# Reading a nanobody interface through its mutants

The target is a DUF4258 domain-containing protein from unclassified Euryarchaeota, possibly one domain of a longer chain. Its site consists of strands and adjoining loops, mixing hydrophobic and acidic side chains.

Target sequence: MLPFDIDEISIDVSKHFRNTWMRKWNWDQFDLREALREAYRVSRLGGMKWEVFVRKHGGKKLVIVYDAQTEEVFVITGAEG

Starting nanobody (VHH): QVQLQESGGGLVQAGGSLRLSCAASGTIDRIRIMGWYRQAPGKERELVASITSRGRTEYADSVKGRFTISRDNAKNTVYLQMNSLKPEDTAVYYCAVEVLYLTGLGSTEYYWGQGTQVTVSS

The two are predicted to dock like this:
Amino acid sequence: MLPFDIDEISIDVSKHFRNTWMRKWNWDQFDLREALREAYRVSRLGGMKWEVFVRKHGGKKLVIVYDAQTEEVFVITGAEG
Amino acid sequence: QVQLQESGGGLVQAGGSLRLSCAASGTIDRIRIMGWYRQAPGKERELVASITSRGRTEYADSVKGRFTISRDNAKNTVYLQMNSLKPEDTAVYYCAVEVLYLTGLGSTEYYWGQGTQVTVSS
Repeated sequence: MLPFDIDEISIDVSKHFRNTWMRKWNWDQFDLREALREAYRVSRLGGMKWEVFVRKHGGKKLVIVYDAQTEEVFVITGAEG
Repeated sequence: QVQLQESGGGLVQAGGSLRLSCAASGTIDRIRIMGWYRQAPGKERELVASITSRGRTEYADSVKGRFTISRDNAKNTVYLQMNSLKPEDTAVYYCAVEVLYLTGLGSTEYYWGQGTQVTVSS
């Protein structure tokens, strides 16, 4: 389960994630939120950093920073599989 | 690694207005909270107003309705519009920011400005 309310959270992305992974996957902001909504595995790496595994046209991993105090998520990078 | 440049303080008569500004520069991933604190002689430093990256504000009861905090995220700058100033608003006003660093496991650091004097005469 996601540690945040997917309908209330603010989602932003690094330039790297936008220009590399979102471009490669042809995702806009709606696609990203929906992928996170459908996360099948979530692991805390420590501190504010999490790994989120999603299935959207194949398996993908997102690395995020979740700021619970401001209710913000920042997607840092991704990977296939 | 973060520098804060405060401006806008000074001497003003009661009922007057001042606008404080504070610009943050340096190595900044994200500023999650910006705010203003004040300390009058012989008193503890107290929160005046704060504003989060999403625009949520908090005010001390003593300034509600008179002071307005705002921020310009593109310029990493926070403002405090102080209206209907009273002699009890006299204090050194400090800018503070909490920066979120996205590297490592995610961490926050607080930075403080040097302070700017606001003096309200009757």

Residues are numbered sequentially along each chain, not by an antibody scheme, and all mutations are in the binder. Every structure and outcome here is a computed prediction, untested by experiment. Each mutant is made from, and compared with, the current lead, initially the starting nanobody.

## 1. L102E

In CDR3, L102 rests against the target's V65, F74 and I76. Can glutamate take its place?

The mutant is far inferior by the score, and its binding position is uncertain. Burying a charge against this hydrophobic patch is probably costly.

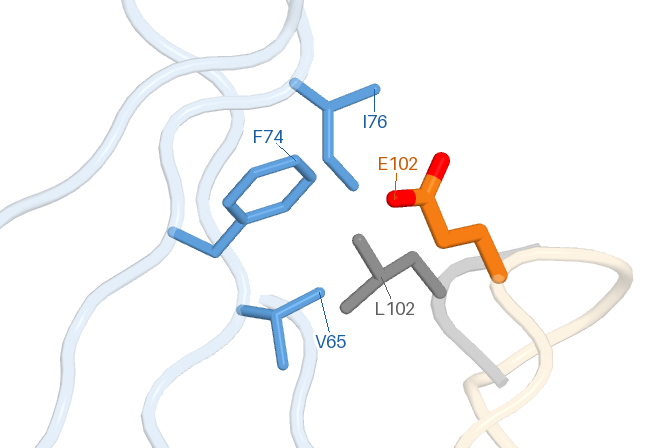
L102E beside target V65, F74 and I76, with the old side chain gray, the new one orange and target residues blue. The close-ups each come from a single predicted structure, whose polar contacts are dashed; the discussion ignores those that don't recur across predictions.

## 2. L102S

What if the same leucine, on target V65, F74 and I76, becomes a small, uncharged serine?

This is predicted to destabilize the complex greatly, leaving no reliable pose. Serine likely offers too little nonpolar surface to cover the patch.

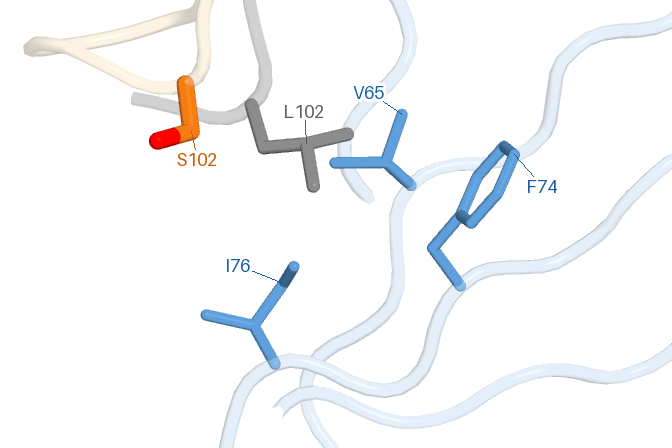
L102S laid onto the earlier design's pose, near target V65, F74 and I76.

## 3. S53M+R54K

In CDR2, S53 hydrogen-bonds to target E72, while R54 touches target S10 and E72 and bonds to the E71 backbone. Will methionine and lysine serve?

By the score, the pair is much inferior, and the binder cannot be placed confidently. Losing serine's hydroxyl or arginine's branched tip could be responsible.

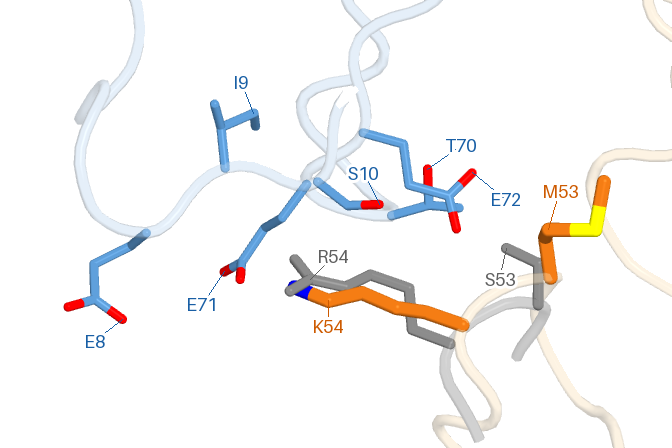
S53M+R54K with target E8, S10, E71 and E72.

## 4. L102F+Y110E

L102 covers target V65, F74 and I76, whereas Y110 has no lasting target contact. How do phenylalanine and glutamate compare?

The mutant is superior by the score and becomes the current lead. F102 covers the same patch and adds a backbone hydrogen bond to target K49, while E110 stays off the interface. The ring may fill the patch better, though neither mutation is tested alone.

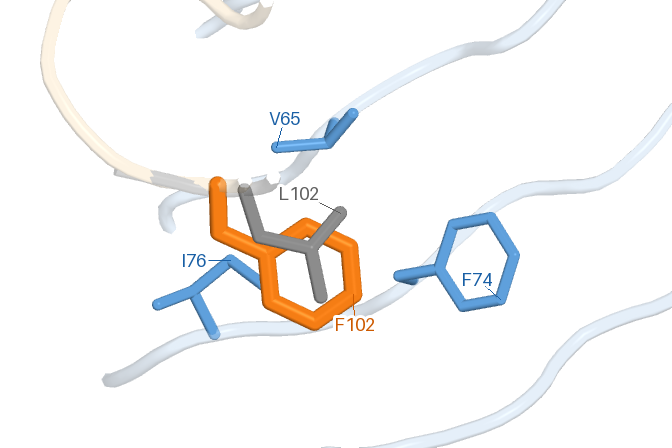
L102F against target V65, F74 and I76.

## 5. R54V+L100I

R54 lies along target S10 and E72 and bonds to the E71 backbone; CDR3's L100 meets target M48, V65 and F74. Do beta-branched replacements fit?

The predicted complex is strongly destabilized. V54 loses the backbone bond, and I100 reaches only M48. Binder T52 and R56 gain contacts, but binder R30 loses its salt bridge to target E72. Reduced hydrophobic coverage may contribute.

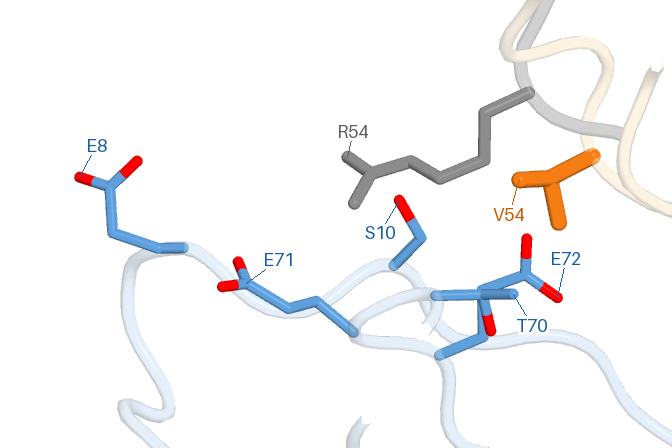
R54V near target S10, E71 and E72.

## 6. L100I+F102V

Together, L100 and F102 cover target M48, V65, F74 and I76. Is any hydrophobic pair equivalent?

This one is far inferior by the score, with no dependable pose. Branching near the backbone and a smaller residue at 102 may leave the patch poorly filled.

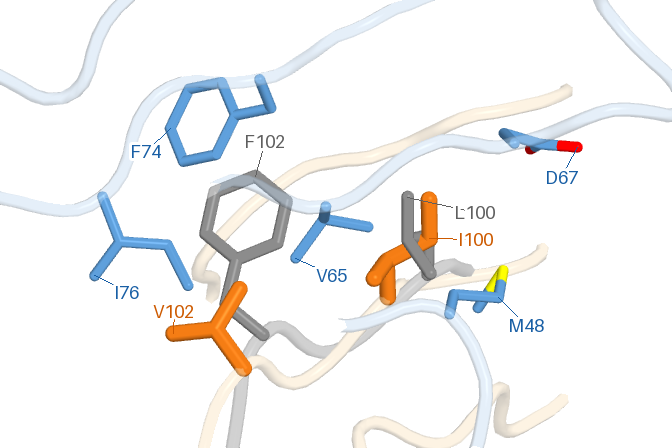
L100I+F102V facing target M48, V65, F74 and I76.

## 7. E98D+T103S

In CDR3, E98 makes no persistent target contact and T103 only grazes target K49. What comes of trimming both?

The changes are predicted to stabilize the complex, and both enter the current lead. D98 remains out of contact and S103 still brushes K49, so the contacts do not explain the gain.

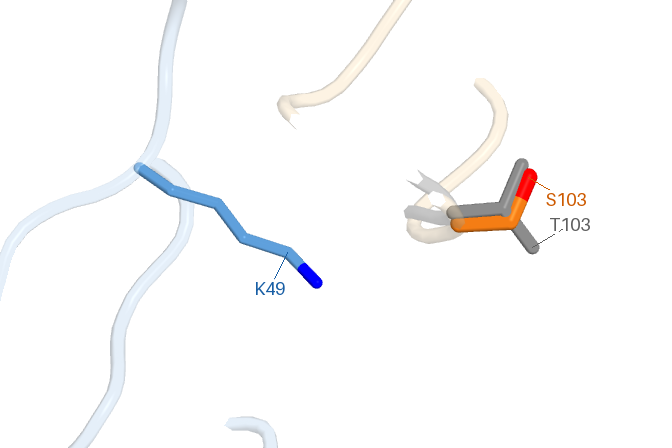
T103S beside target K49.

## 8. R32L

CDR1's R32 forms a salt bridge with target D67 and a hydrogen bond with Q69. What does leucine do here?

It makes the design far inferior by the score and leaves the pose unresolved. Leucine can supply neither interaction, which likely accounts for the loss.

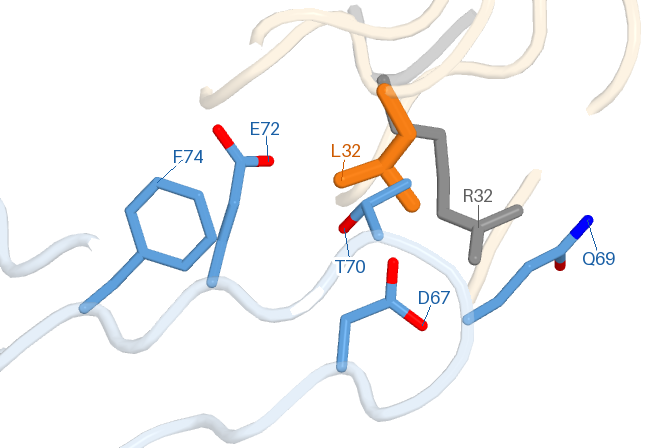
R32L near target D67, Q69 and T70.

## 9. R56K

R56, in CDR2, only skims target Q69. Does swapping it for lysine matter?

The score is essentially unchanged, and the current lead keeps arginine. K56 has no lasting contact, and a backbone bond between binder L105 and target K49 disappears. Position 56 seems peripheral.

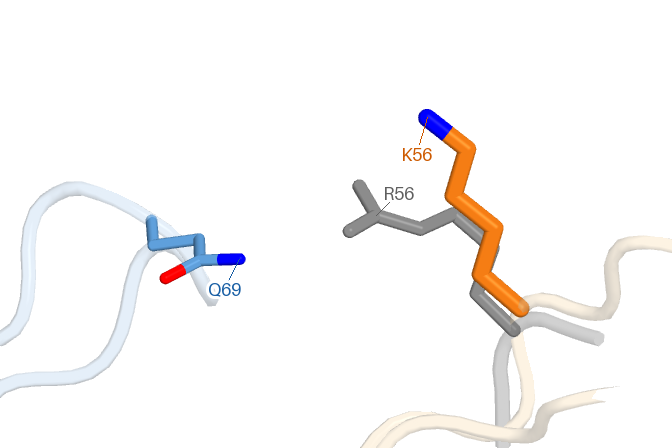
R56K beside target Q69.

## 10. I28F

I28 sits in CDR1 without consistently touching the target. What happens when it becomes aromatic?

A large stabilization of the complex is predicted, and F28 joins the current lead. It makes no steady contact either. However, binder R30 trades its salt bridge with target E72 for a hydrogen bond to the V13 backbone, and binder T108 settles against target M48. The ring may act indirectly by reshaping the loops.

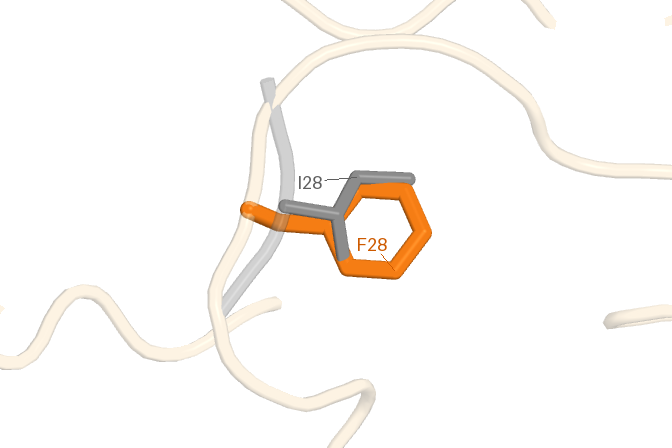
I28F, with no target residue close enough to draw.

## 11. R32K

R32 pairs with target D67 and hydrogen-bonds to Q69. Can lysine, also positive, do that job?

The mutant is greatly inferior by the score. Yet K32 retains both interactions and touches target T70, while binder T108 leaves target M48. These contacts hardly explain so large a drop; arginine's particular geometry may matter.

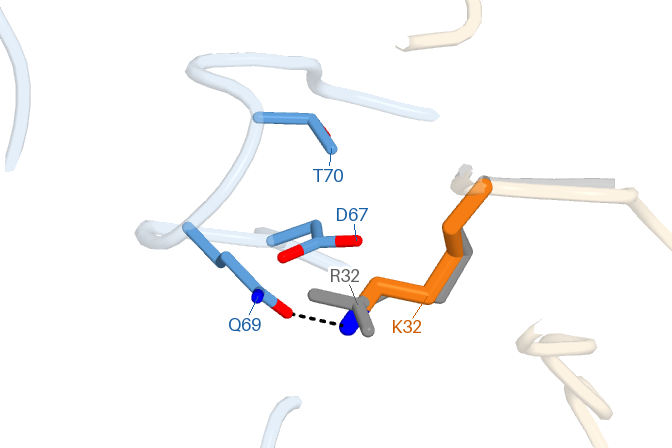
R32K with target D67, Q69 and T70.

## 12. F102L+S107T

F102 spans target V65, F74 and I76, and S107 lightly brushes target M48. How do leucine and threonine fare?

They are predicted to destabilize the complex substantially. L102 keeps its backbone bond to target K49 but reaches only I76 in the patch, and T107 has no steady contact. Binder R30, L105 and T108 also lose contacts. Thinner coverage is a plausible cause, though T107 may contribute.

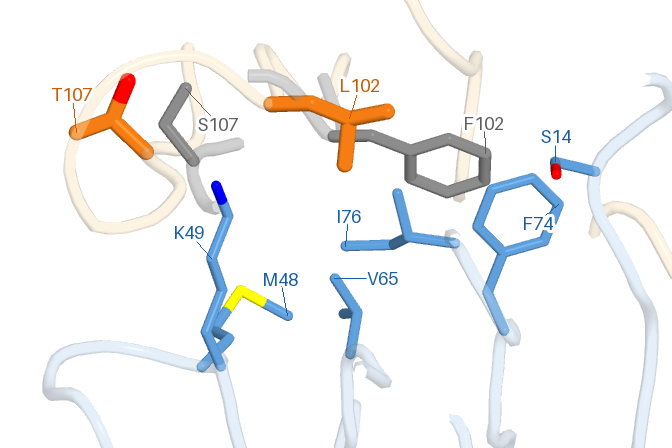
F102L+S107T near target M48, V65, F74 and I76.

## 13. R30N+L105T

R30 engages target D12, the V13 backbone and F74. L105 leans on target L45 and G46 and pairs backbones with M48 and K49. Are smaller polar residues suitable?

The result is inferior by the score. N30 keeps F74 and bonds to target E72, but gives up D12 and V13. T105 loses L45 and K49, and binder T108 slips off M48. Lost charge pairing or lost packing could explain it.

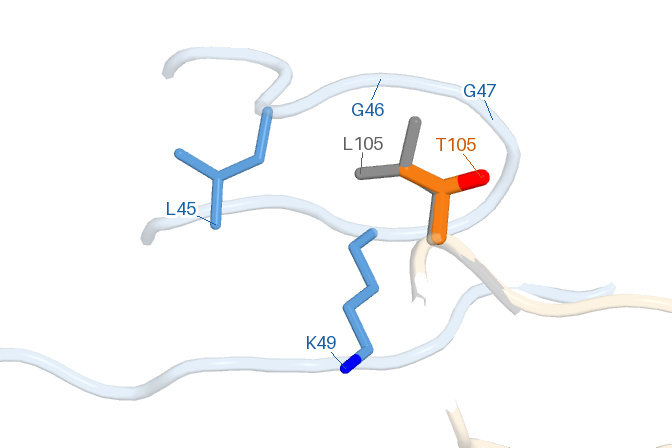
L105T along target L45, G46, G47 and K49.

## 14. R32W+T108H

R32 holds target D67 and Q69, while T108 touches target M48. Is there a place for rings here?

The prediction is a sharply destabilized complex with no trustworthy pose. Tryptophan cannot form the salt bridge, consistent with a preference for arginine, but histidine's share is unknown.

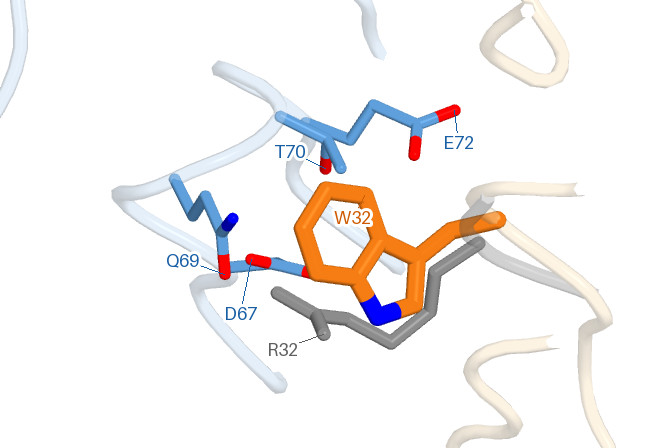
R32W laid onto the earlier design's pose, near target D67, Q69, T70 and E72.

## 15. G104Y

G104 hydrogen-bonds to target K49 through its backbone. What does adding a tyrosine side chain bring?

The score rates this mutant inferior. The bond survives, but the ring finds no new partner. Glycine's flexibility may suit this part of CDR3.

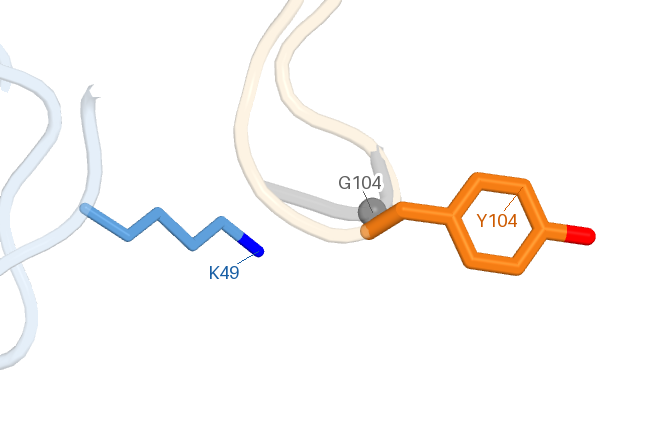
G104Y next to target K49.

## 16. R30K+F102W

R30 contacts target D12, V13 and F74; F102 covers target V65, F74 and I76. Do their chemical relatives behave alike?

The pair is predicted to destabilize the complex severely. K30 keeps D12 and F74 but loses the V13 backbone bond. W102 retains the patch and extends to target S14. The missing bond or the oversized ring may be responsible.

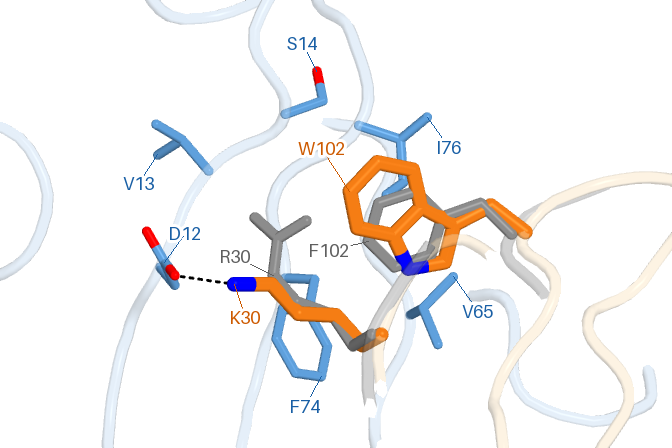
R30K+F102W with target D12, V13, S14, V65, F74 and I76.

## 17. L100W

L100 nestles against target M48, V65 and F74. How does a larger hydrophobic residue perform?

Tryptophan is far inferior by the score. It keeps those partners and reaches target D67, and binder I33 and R56 gain contacts. However, binder R30, R54 and L105 lose hydrogen bonds to the target backbone, suggesting that the bulk shifts the nanobody.

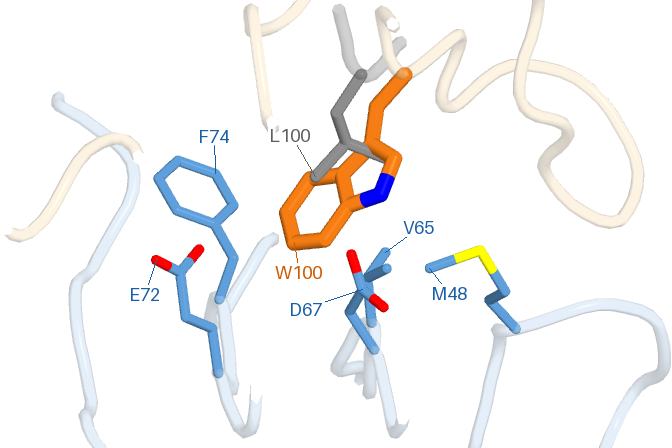
L100W among target M48, V65, D67 and F74.

## 18. S53K+F102G

S53 bonds to target E72, and F102 lies over target V65, F74 and I76. What follows from lysine at the first and glycine at the second?

Predicted destabilization is large, and no pose is convincing. Glycine would uncover the patch, which could mask any attraction between K53 and E72.

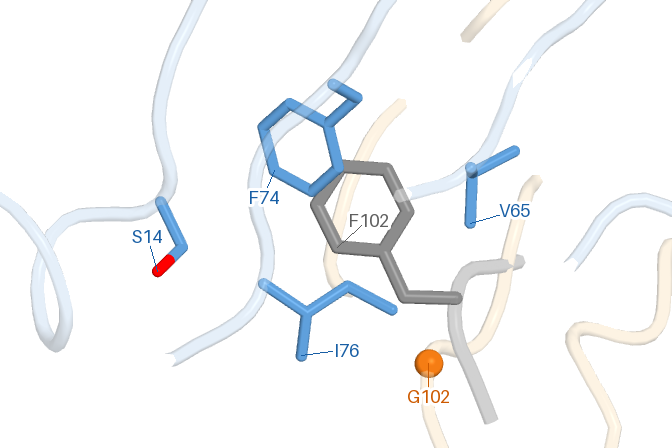
F102G opposite target S14, V65, F74 and I76.

## 19. F102L+L105G

F102 covers target V65, F74 and I76, while L105's side chain meets target L45 and G46. Can both shrink?

The mutant is much inferior by the score. Their backbone bonds persist, but L102 reaches only I76 in the patch and G105 loses the packing. Binder R30 regains target E72 and releases V13. Backbone pairing apparently cannot offset the lost nonpolar contact.

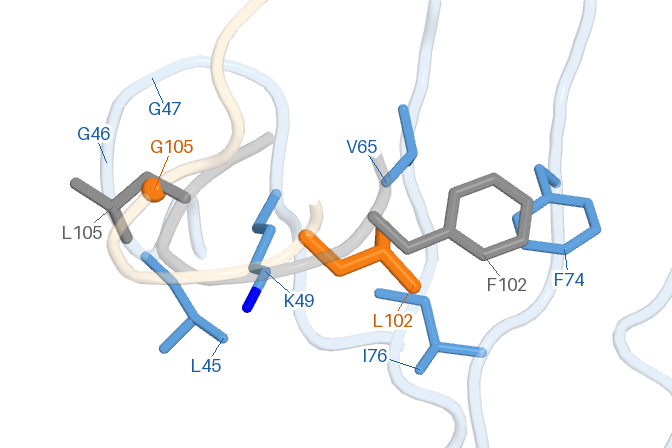
F102L+L105G with target L45, G46, V65, F74 and I76.

## What the target asks of a binder

The best design is mutant 10, carrying I28F+E98D+L102F+T103S+Y110E. It is far superior to the start by the score, and its predicted interface is confident.

Final nanobody: QVQLQESGGGLVQAGGSLRLSCAASGTFDRIRIMGWYRQAPGKERELVASITSRGRTEYADSVKGRFTISRDNAKNTVYLQMNSLKPEDTAVYYCAVDVLYFSGLGSTEEYWGQGTQVTVSS

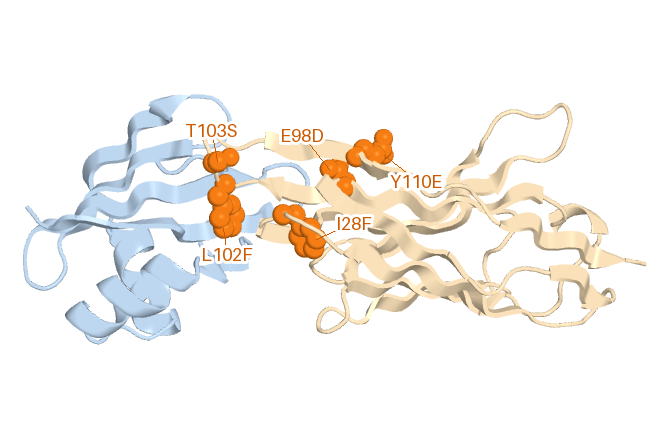
The final complex, target pale blue and binder pale orange, with side chains that differ from the start as orange spheres.

The predictions favor a closely fitted hydrophobic core, with binder L100 and F102 covering target M48, V65, F74 and I76. Beside it, they favor flexible G104 and nonpolar L105, whose backbones bond to the target's M48–K49 stretch.

Around this core, the target's acids meet binder R30 at D12, R32 at D67, R54 at E71 and the S53 hydroxyl at E72. The evidence is clearest for R32, since the others change only in pairs. F28 is also favored, apparently indirectly.

The predictions argue against charged or small residues at binder position 102, tryptophan at 100, tyrosine at 104, and even so conservative a swap as lysine for R32.